The starting design is a nanobody against a Bet v I/major latex protein domain-containing protein from Fagales. It sits with CDR1 and CDR2 against a target loop and neighboring strands, while CDR3 makes little contact.

Target: MPVFGRLETEVAAKAPAYKFHEVNSKRIHETAKICPKYFQKIDLKEGEWGGEGSVTCWYFVIDGKAVMSREILEKVDNENQSVTYNVIGGVLKETYQSFKFIVQAIPKDEGSLVRWTLIYEKLNVDVPDPNAMLQFGTDVTAEIDAYLTQEELEKKTIA

Starting design: QVQLVESGGGMVQPGGSLRLSCAASGFTFSSYFMSWVRRAPGKGPEWVSTISGDGGGAYYADSVKGRFTISRDNAKNTLYLQMNSLKPEDTALYYCARVDWGTSFSEASLYWGQGTQVTVSS

Computed backbone of the complex, before any changes:
């Protein structure tokens, strides 16, 4: 049984890729407003919002449980519209020795494709693969897409 | 100071319905996810349901899905639990809880009300 693992999923979205990347990099402080269904708040503990090396605490609900995750924004790759978070505390560290997630927004002819990659090391062989976190990423992406689509519609109506 | 006051409990026959209310004060109600937790005689706390701050996300324990509905009125600072098709195993003291950040639900990690008793028996 491997203790090292990788899961990946892709979510088709209506909003353009650059808007997803903005949410995942520049607009992190707005996450509880953009995804109020899942996030209660995000706190900045070190550095600055969207800065590489910044430390944030995320307070959210997964599978009906209110949990916290402490994360370093390890990389912001604007060329590939990708961000990498390294989990350094909270609920995932109770079962995983290491845990990273990568969110990449990929342009398509219409809309975008949002790729979630989870890279992890289990504390022991009995720890299940993090399918609940992968599903959470899918669900959050759909909520962000709905918000961005409505935000764009409102801009066109006003303009 | 944070205050949570539950009401609406009572005695009901199996198959009956009750609506619980929780009046909240001392904090910005709409900023917090809220939960219902119950404690049956001789048992520890059991999570029942959670609702997001804006009311857009609602989550339920498997034992109550399809029978219970959580809701909130942020203008009135009030949390609700509509309980339908009640069973004897739903007999418990029901608590309104403000969800504070942590790794799991427990009595020690939540702000609790006094509770309201629900008794389902013939």
């Amino acid at each position: 049984m491997p203790v090292f693992g990788r899961l990946e999923t892709e979510v088709a979205a209506k909003a353009p890729a650059y808007k997803f990347h903005e949410v995942n990099s520049k607009r992190i402080h707005e996450t509880a407003k953009i995804c109020p269904k899942y996030f209660q708040k995000i706190d900045l503990k070190e550095g600055e919002w969207g800065g590489e090396g910044s430390v944030t605490c995320w307070y959210f609900v997964i599978d009906g449980k209110a949990v916290m995750s402490r994360e370093i924004l390890e990389k912001v790759d604007n060329e590939n519209q990708s961000v990498t978070y390294n989990v350094i505390g909270g609920v995932l560290k109770e079962t995983y020795q290491s845990f990273k997630f990568i969110v990449q927004a990929i342009p398509k002819d219409e809309g975008s494709l949002v790729r979630w990659t989870l890279i992890y090391e289990k504390l022991n062989v009995d720890v299940p693969d993090p399918n609940a976190m992968l599903q959470f990423g899918t669900d959050v992406t759909a909520e962000i897409d709905a918000y961005l689509t409505q935000e764009e519609l409102e801009k066109k109506t006003i303009a | 100071q944070v205050q949570l006051v539950e009401s609406g409990g009572g005695m009901v026959q199996p198959g009956g319905s009750l609506r619980l209310s929780c009046a909240a004060s001392g904090f910005t109600f709409s900023s917090y996810f809220m939960s219902w937790v119950r404690r049956a005689p001789g048992k520890g706390p059991e999570w029942v349901s959670t609702i997001s701050g804006d009311g857009g996300g609602a989550y339920y324990a498997d034992s109550v899905k399809g029978r219970f509905t959580i809701s909130r009125d942020n203008a009135k600072n009030t949390l609700y639990l509509q309980m339908n098709s009640l069973k004897p195993e739903d007999t418990a003291l029901y608590y309104c809880a403000r969800v504070d950040w942590g790794t799991s639900f427990s009595e020690a990690s939540l702000y609790w009300g006094q509770g309201t008793q629900v008794t389902v028996s013939s």

All structures and effects here come from comparing computed models, and none is measured. Numbering is sequential along each chain, without an antibody scheme.

Binder Phe33 rests against target Tyr38, Phe39, Gln40 and Val61, and its backbone hydrogen-bonds to Gln40. Binder Ser52, Asp54 and Tyr59 meet the target's Pro36–Lys37 loop, while framework Trp47 lies against target Gly64. Below, mutated residues always belong to the binder, and the residues they touch belong to the target.

The first design has tyrosine in place of Phe33, asparagine in place of Asp54, which touches Pro36, and glutamate in place of Thr103, which grazes Ala66. The calculation strongly disfavors it. No reliable pose emerges, so contacts cannot explain the loss.

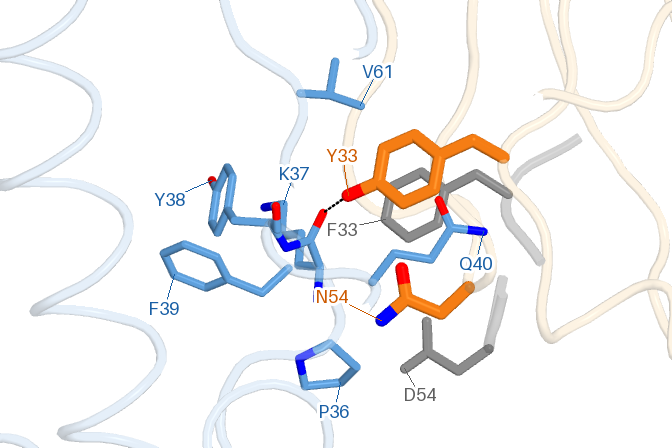
Tyrosine for Phe33 and asparagine for Asp54 near target Pro36–Gln40, with old side chains gray, new ones orange and target residues blue. Throughout, dashed lines are the polar contacts of just the one model drawn; the text follows the consensus of the predictions, so the two can differ.

Another design puts tryptophan in place of Phe33, against Tyr38 and Phe39, and alanine in place of Leu110, which has no consistent contact. Predicted affinity decreases. The pose is uncertain, though the larger ring may fit this patch poorly.

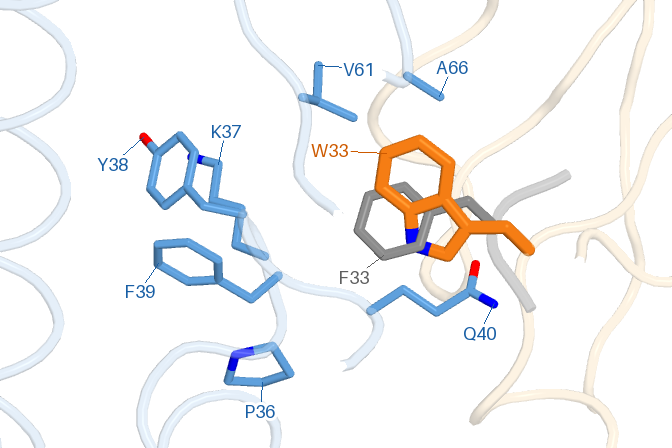
Tryptophan for Phe33 near target Tyr38, Phe39 and Val61.

Next come phenylalanine in place of Trp101, which lies on target Tyr59, and glycine in place of Phe105, which lacks a steady partner. The pair is predicted to improve binding and enters the parent sequence. Phe101 reaches target Gln40, Tyr59, Ala66 and Val67, while binder Ser106 pairs backbones with target Met68 and meets Gly90 and Val91. Less bulk probably lets CDR3 settle closer, although neither mutation is tested alone.

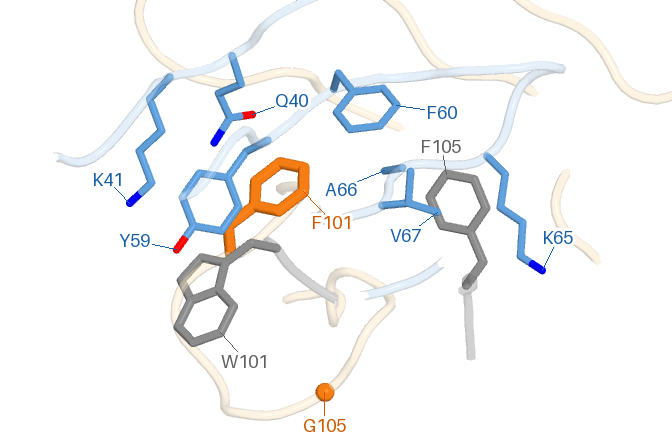
Phenylalanine for Trp101 and glycine for Phe105, with target Gln40, Tyr59, Ala66 and Val67.

This parent receives leucine in place of Tyr32, which grazes Gln40, tyrosine in place of Phe33, by Phe39, and isoleucine in place of Phe101, on the target strands. Predicted affinity falls sharply. Without a dependable pose, the cause stays open.

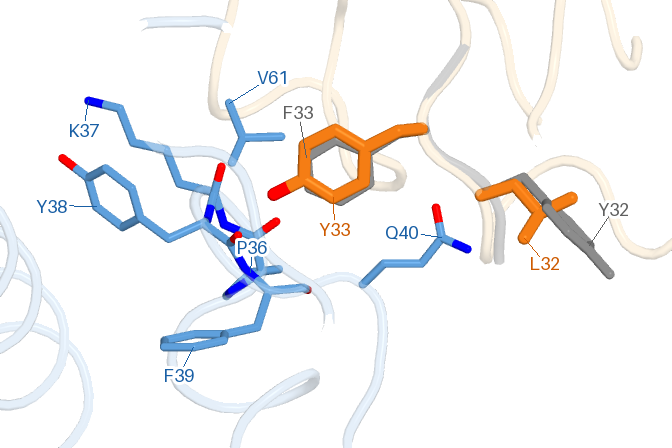
Tyrosine for Phe33 and leucine for Tyr32, overlaid on the parent pose near target Phe39 and Gln40.

Tyrosine in place of Phe33 is then paired with threonine in place of Ser106, which hydrogen-bonds to Met68 and Glu94. This is predicted to be very damaging. The binder cannot be placed reliably, and either the added hydroxyl or the added methyl might crowd a close contact.

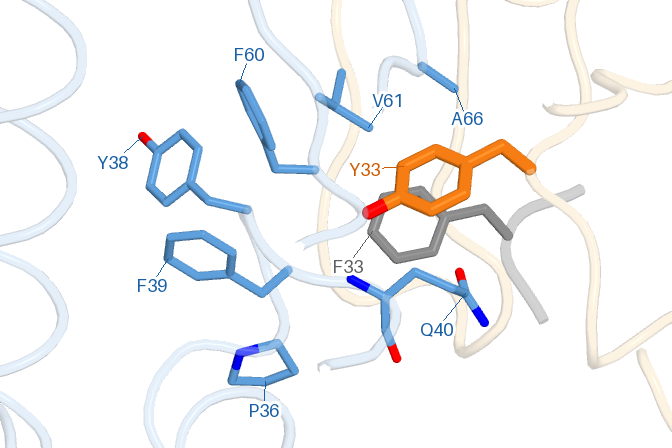
Tyrosine for Phe33 near target Tyr38, Phe39 and Val61.

The following design combines tryptophan in place of Phe33, glutamate in place of Ser52, which touches Lys37, and histidine in place of Gly102, which skims target Tyr59. It is heavily disfavored by the calculation. All three side chains grow, so crowding is plausible, but no trustworthy pose confirms it.

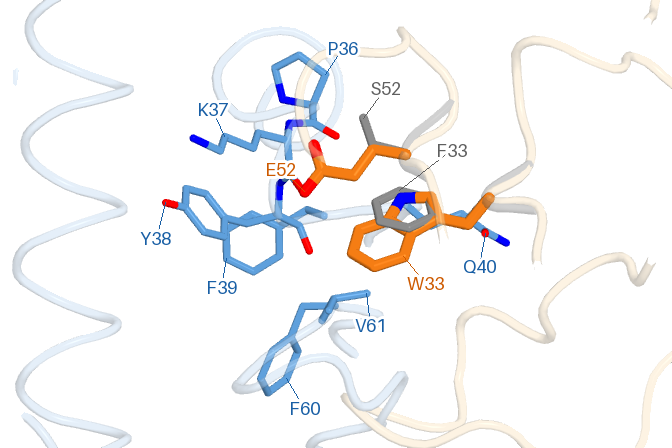
Tryptophan for Phe33 and glutamate for Ser52, overlaid on the parent pose near target Lys37–Gln40.

Within CDR3, glutamate goes in place of Thr103, now without a steady contact, and glutamine in place of Gly105, which brushes Met68. Predicted affinity increases, and both are carried forward. Glu103 forms salt bridges with Lys45 and Arg70, whereas Gln105 still only brushes Met68. Charge pairing is the likelier explanation, though the effects are not separated.

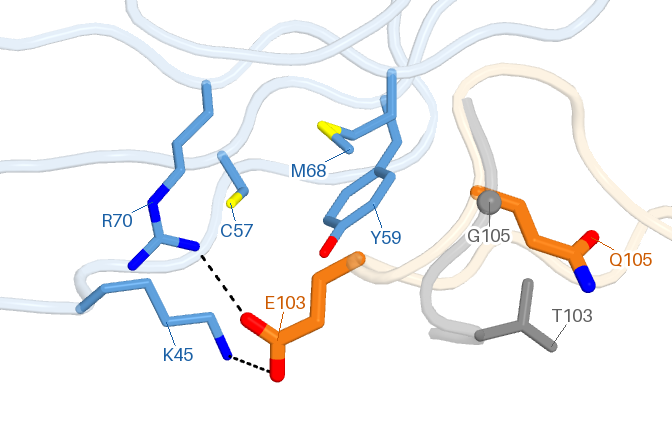
Glutamate for Thr103 and glutamine for Gly105 near target Lys45, Met68 and Arg70, with the parent overlaid on the variant's pose.

The next has alanine in place of Gly57, near Lys37, aspartate in place of the bridging Glu103, and glutamate in place of Gln105, near Met68. These are predicted to impair binding severely. Ala57 gains contact with Lys37, but Asp103 keeps only the Lys45 salt bridge, has a backbone hydrogen bond to Arg70, and approaches target Asp43. Shorter reach and charge repulsion may both contribute.

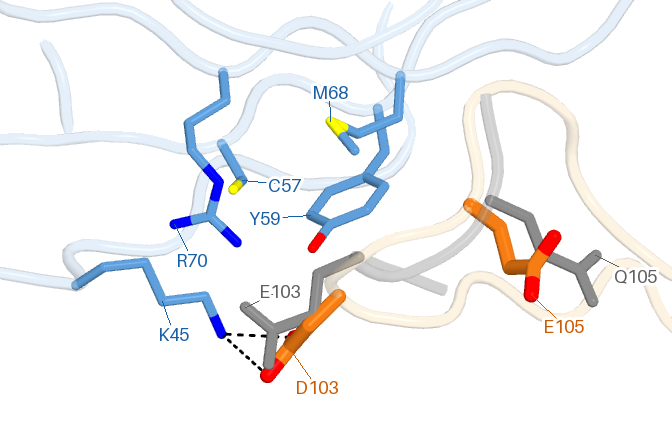
Aspartate for Glu103 and glutamate for Gln105 near target Lys45, Met68 and Arg70.

Aspartate in place of Glu103, the partner of Lys45 and Arg70, is also tried with tryptophan in place of Gln105, beside Met68. Predicted affinity drops steeply. The pose is too uncertain to show why.

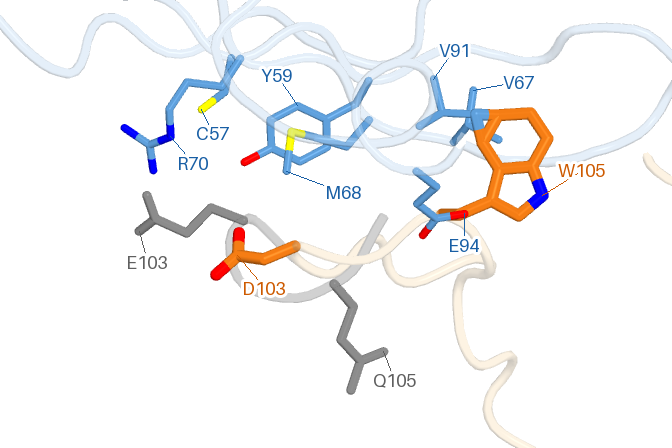
Aspartate for Glu103 and tryptophan for Gln105 near target Met68 and Arg70.

Another design alters light contacts with Gln40 and Met68, using leucine in place of Tyr32 and threonine in place of Gln105. The calculation strongly disfavors the pair. Both contacts remain light, but binder Glu103 loses its bridge to Arg70 and nears target Asp43, suggesting an indirect shift in CDR3.

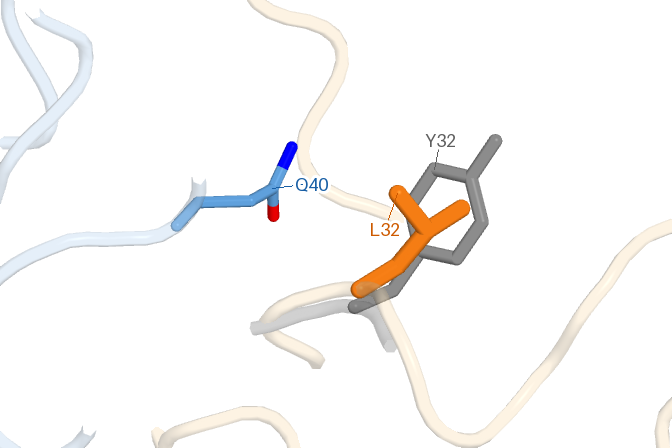
Leucine for Tyr32 beside target Gln40.

Next are serine in place of Gly56, isoleucine in place of Val99 and serine in place of Gly102, where the old residues just reach target Lys37, Ala66 and Tyr59, respectively. The set is predicted to be advantageous and joins the parent sequence. Ser56 hydrogen-bonds to the Lys37 backbone, Ile99 presses against Ala66, and binder Glu103 gains a backbone hydrogen bond to target Tyr59. Together, these small additions seem to tighten the fit.

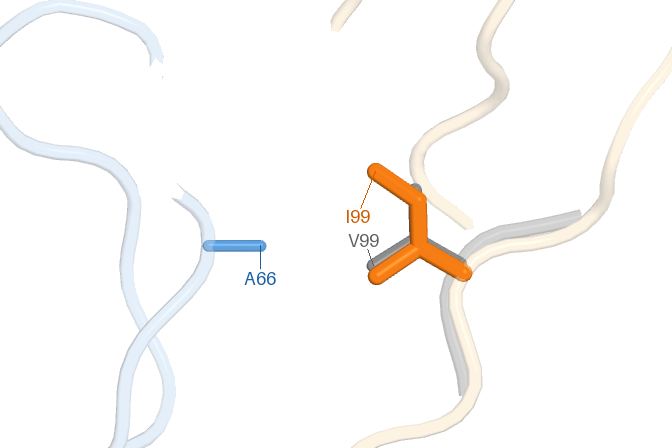
Isoleucine for Val99 beside target Ala66.

This parent takes aspartate in place of Ser31, near Gln40, aspartate in place of the salt-bridged Glu103, and tryptophan in place of Gln105, near Met68. Predicted affinity decreases greatly. Asp103 again bridges to Lys45 but makes only a backbone hydrogen bond to Arg70, consistent with aspartate being too short to serve both.

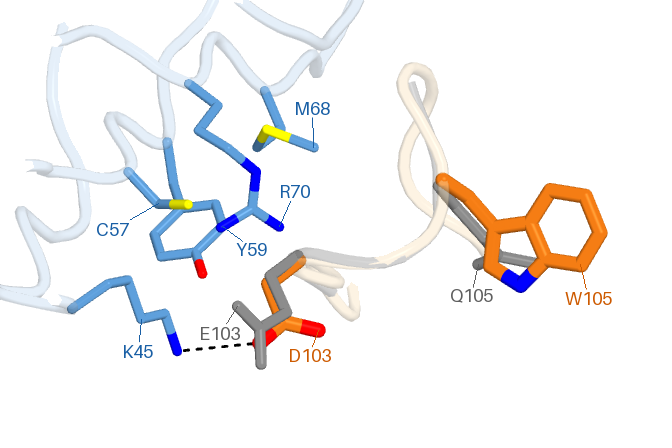
Aspartate for Glu103 and tryptophan for Gln105 near target Lys45, Met68 and Arg70.

A further design has tryptophan in place of Phe33, on Lys37–Gln40, tyrosine in place of Asp54, on Pro36, and asparagine in place of binder Tyr59, on Lys37 and Val61. It is predicted to be highly damaging. Trp33 lacks the hydrogen bond to Gln40, Tyr54 finds no steady partner, Asn59 leaves Val61, and binder Ser56 loses its bond to Lys37. The hold on this loop appears to loosen.

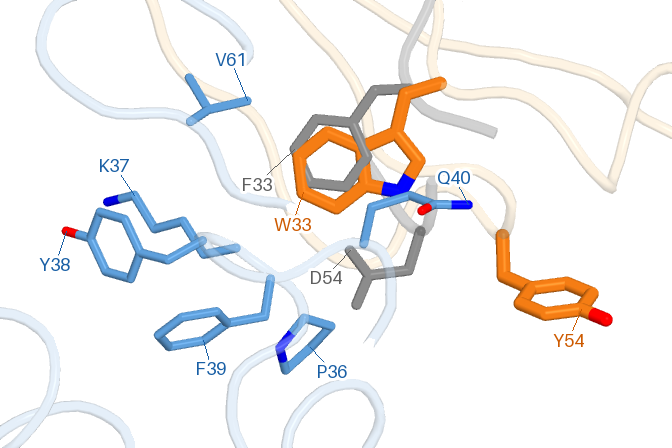
Tryptophan for Phe33 and tyrosine for Asp54 near target Pro36–Gln40.

Arginine in place of Ser56, bonded to Lys37, accompanies phenylalanine in place of Ile99, against Ala66. The calculation disfavors this by a wide margin. Arg56 bonds to the Lys33 backbone instead, and Phe99 stays on Ala66, but binder Trp47 and Phe101 lose target Gly64 and Phe60, respectively. The extra bulk may nudge the binder out of position.

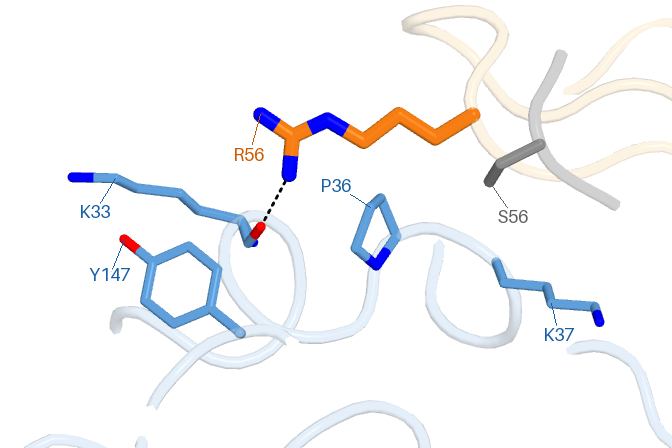
Arginine for Ser56 near target Lys33, Pro36 and Lys37.

Then aspartate goes in place of Ser52, on Lys37, and glutamine in place of Glu103, between Lys45 and Arg70. A large fall in predicted affinity follows. The binder adopts another pose, with Asp52 unpartnered and Gln103 at target Pro16, Lys108 and Gly111. Removing the charge at 103 may release an anchor, though Asp52 could also contribute.

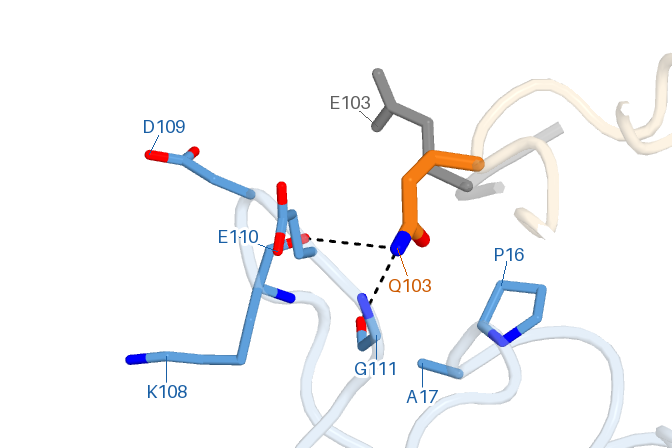
Glutamine for Glu103 near target Pro16, Lys108 and Gly111, with the parent overlaid on the variant's pose.

Tyrosine in place of Phe33, on Lys37–Gln40, is combined with tyrosine in place of Gly57, which skims Lys37. Binding is predicted to be badly impaired. As in every design carrying Tyr33, no reliable pose appears, which casts suspicion on its hydroxyl without isolating it.

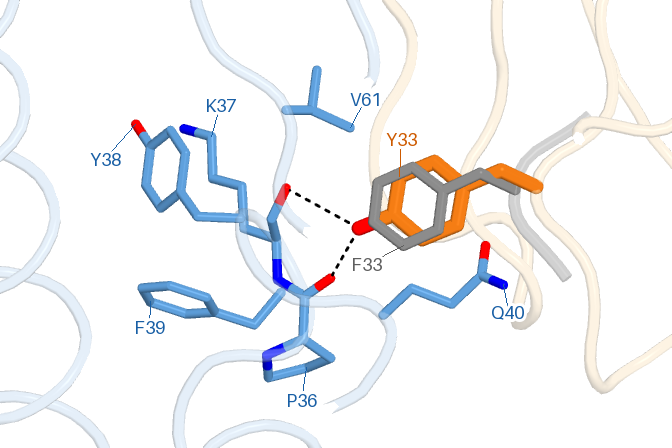
Tyrosine for Phe33 near target Pro36–Gln40 and Val61.

Another design puts phenylalanine in place of Tyr32, near Gln40, and methionine in place of Phe33, on the same loop patch. Predicted affinity decreases. Met33 retains Phe39, Gln40 and Val61 but loses Lys37 and Tyr38, suggesting that a flexible chain covers this surface less well than a flat ring.

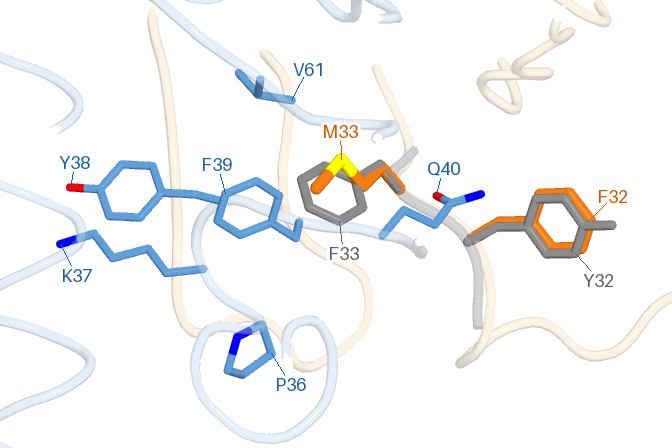
Methionine for Phe33 and phenylalanine for Tyr32 near target Pro36–Gln40 and Val61.

The best design overall carries Ser56, Ile99, Phe101, Ser102, Glu103 and Gln105. The calculation strongly favors it over the start and models its interface with confidence.

Final design: QVQLVESGGGMVQPGGSLRLSCAASGFTFSSYFMSWVRRAPGKGPEWVSTISGDGSGAYYADSVKGRFTISRDNAKNTLYLQMNSLKPEDTALYYCARIDFSESQSEASLYWGQGTQVTVSS

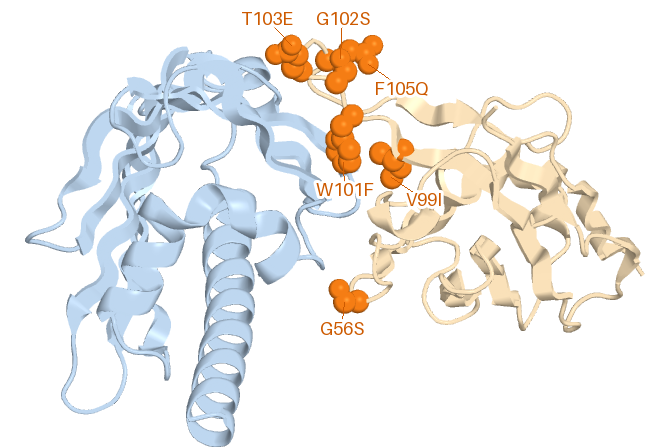
The final complex, with the target pale blue, the binder pale orange and side chains that differ from the start as orange spheres.

The predictions favor a binder that holds both the target's Pro36–Phe39 loop and the adjacent strands. At the loop, they favor phenylalanine at binder position 33, supported by Tyr59, Asp54 and small residues at 52, 56 and 57. In CDR3, they favor isoleucine at 99 against target Ala66, phenylalanine at 101 across the strands, and glutamate at 103, which has the charge and length to bridge target Lys45 and Arg70. Binder Ser106 and Ala108 complete the interface by pairing backbones with target Met68 and Ala66.

The disfavored designs include those with tyrosine, tryptophan or methionine at 33, aspartate or glutamine at 103, or bulky additions to CDR2. Because every design changes several residues, these preferences are inferences, best supported at positions 33 and 103, where the pattern recurs.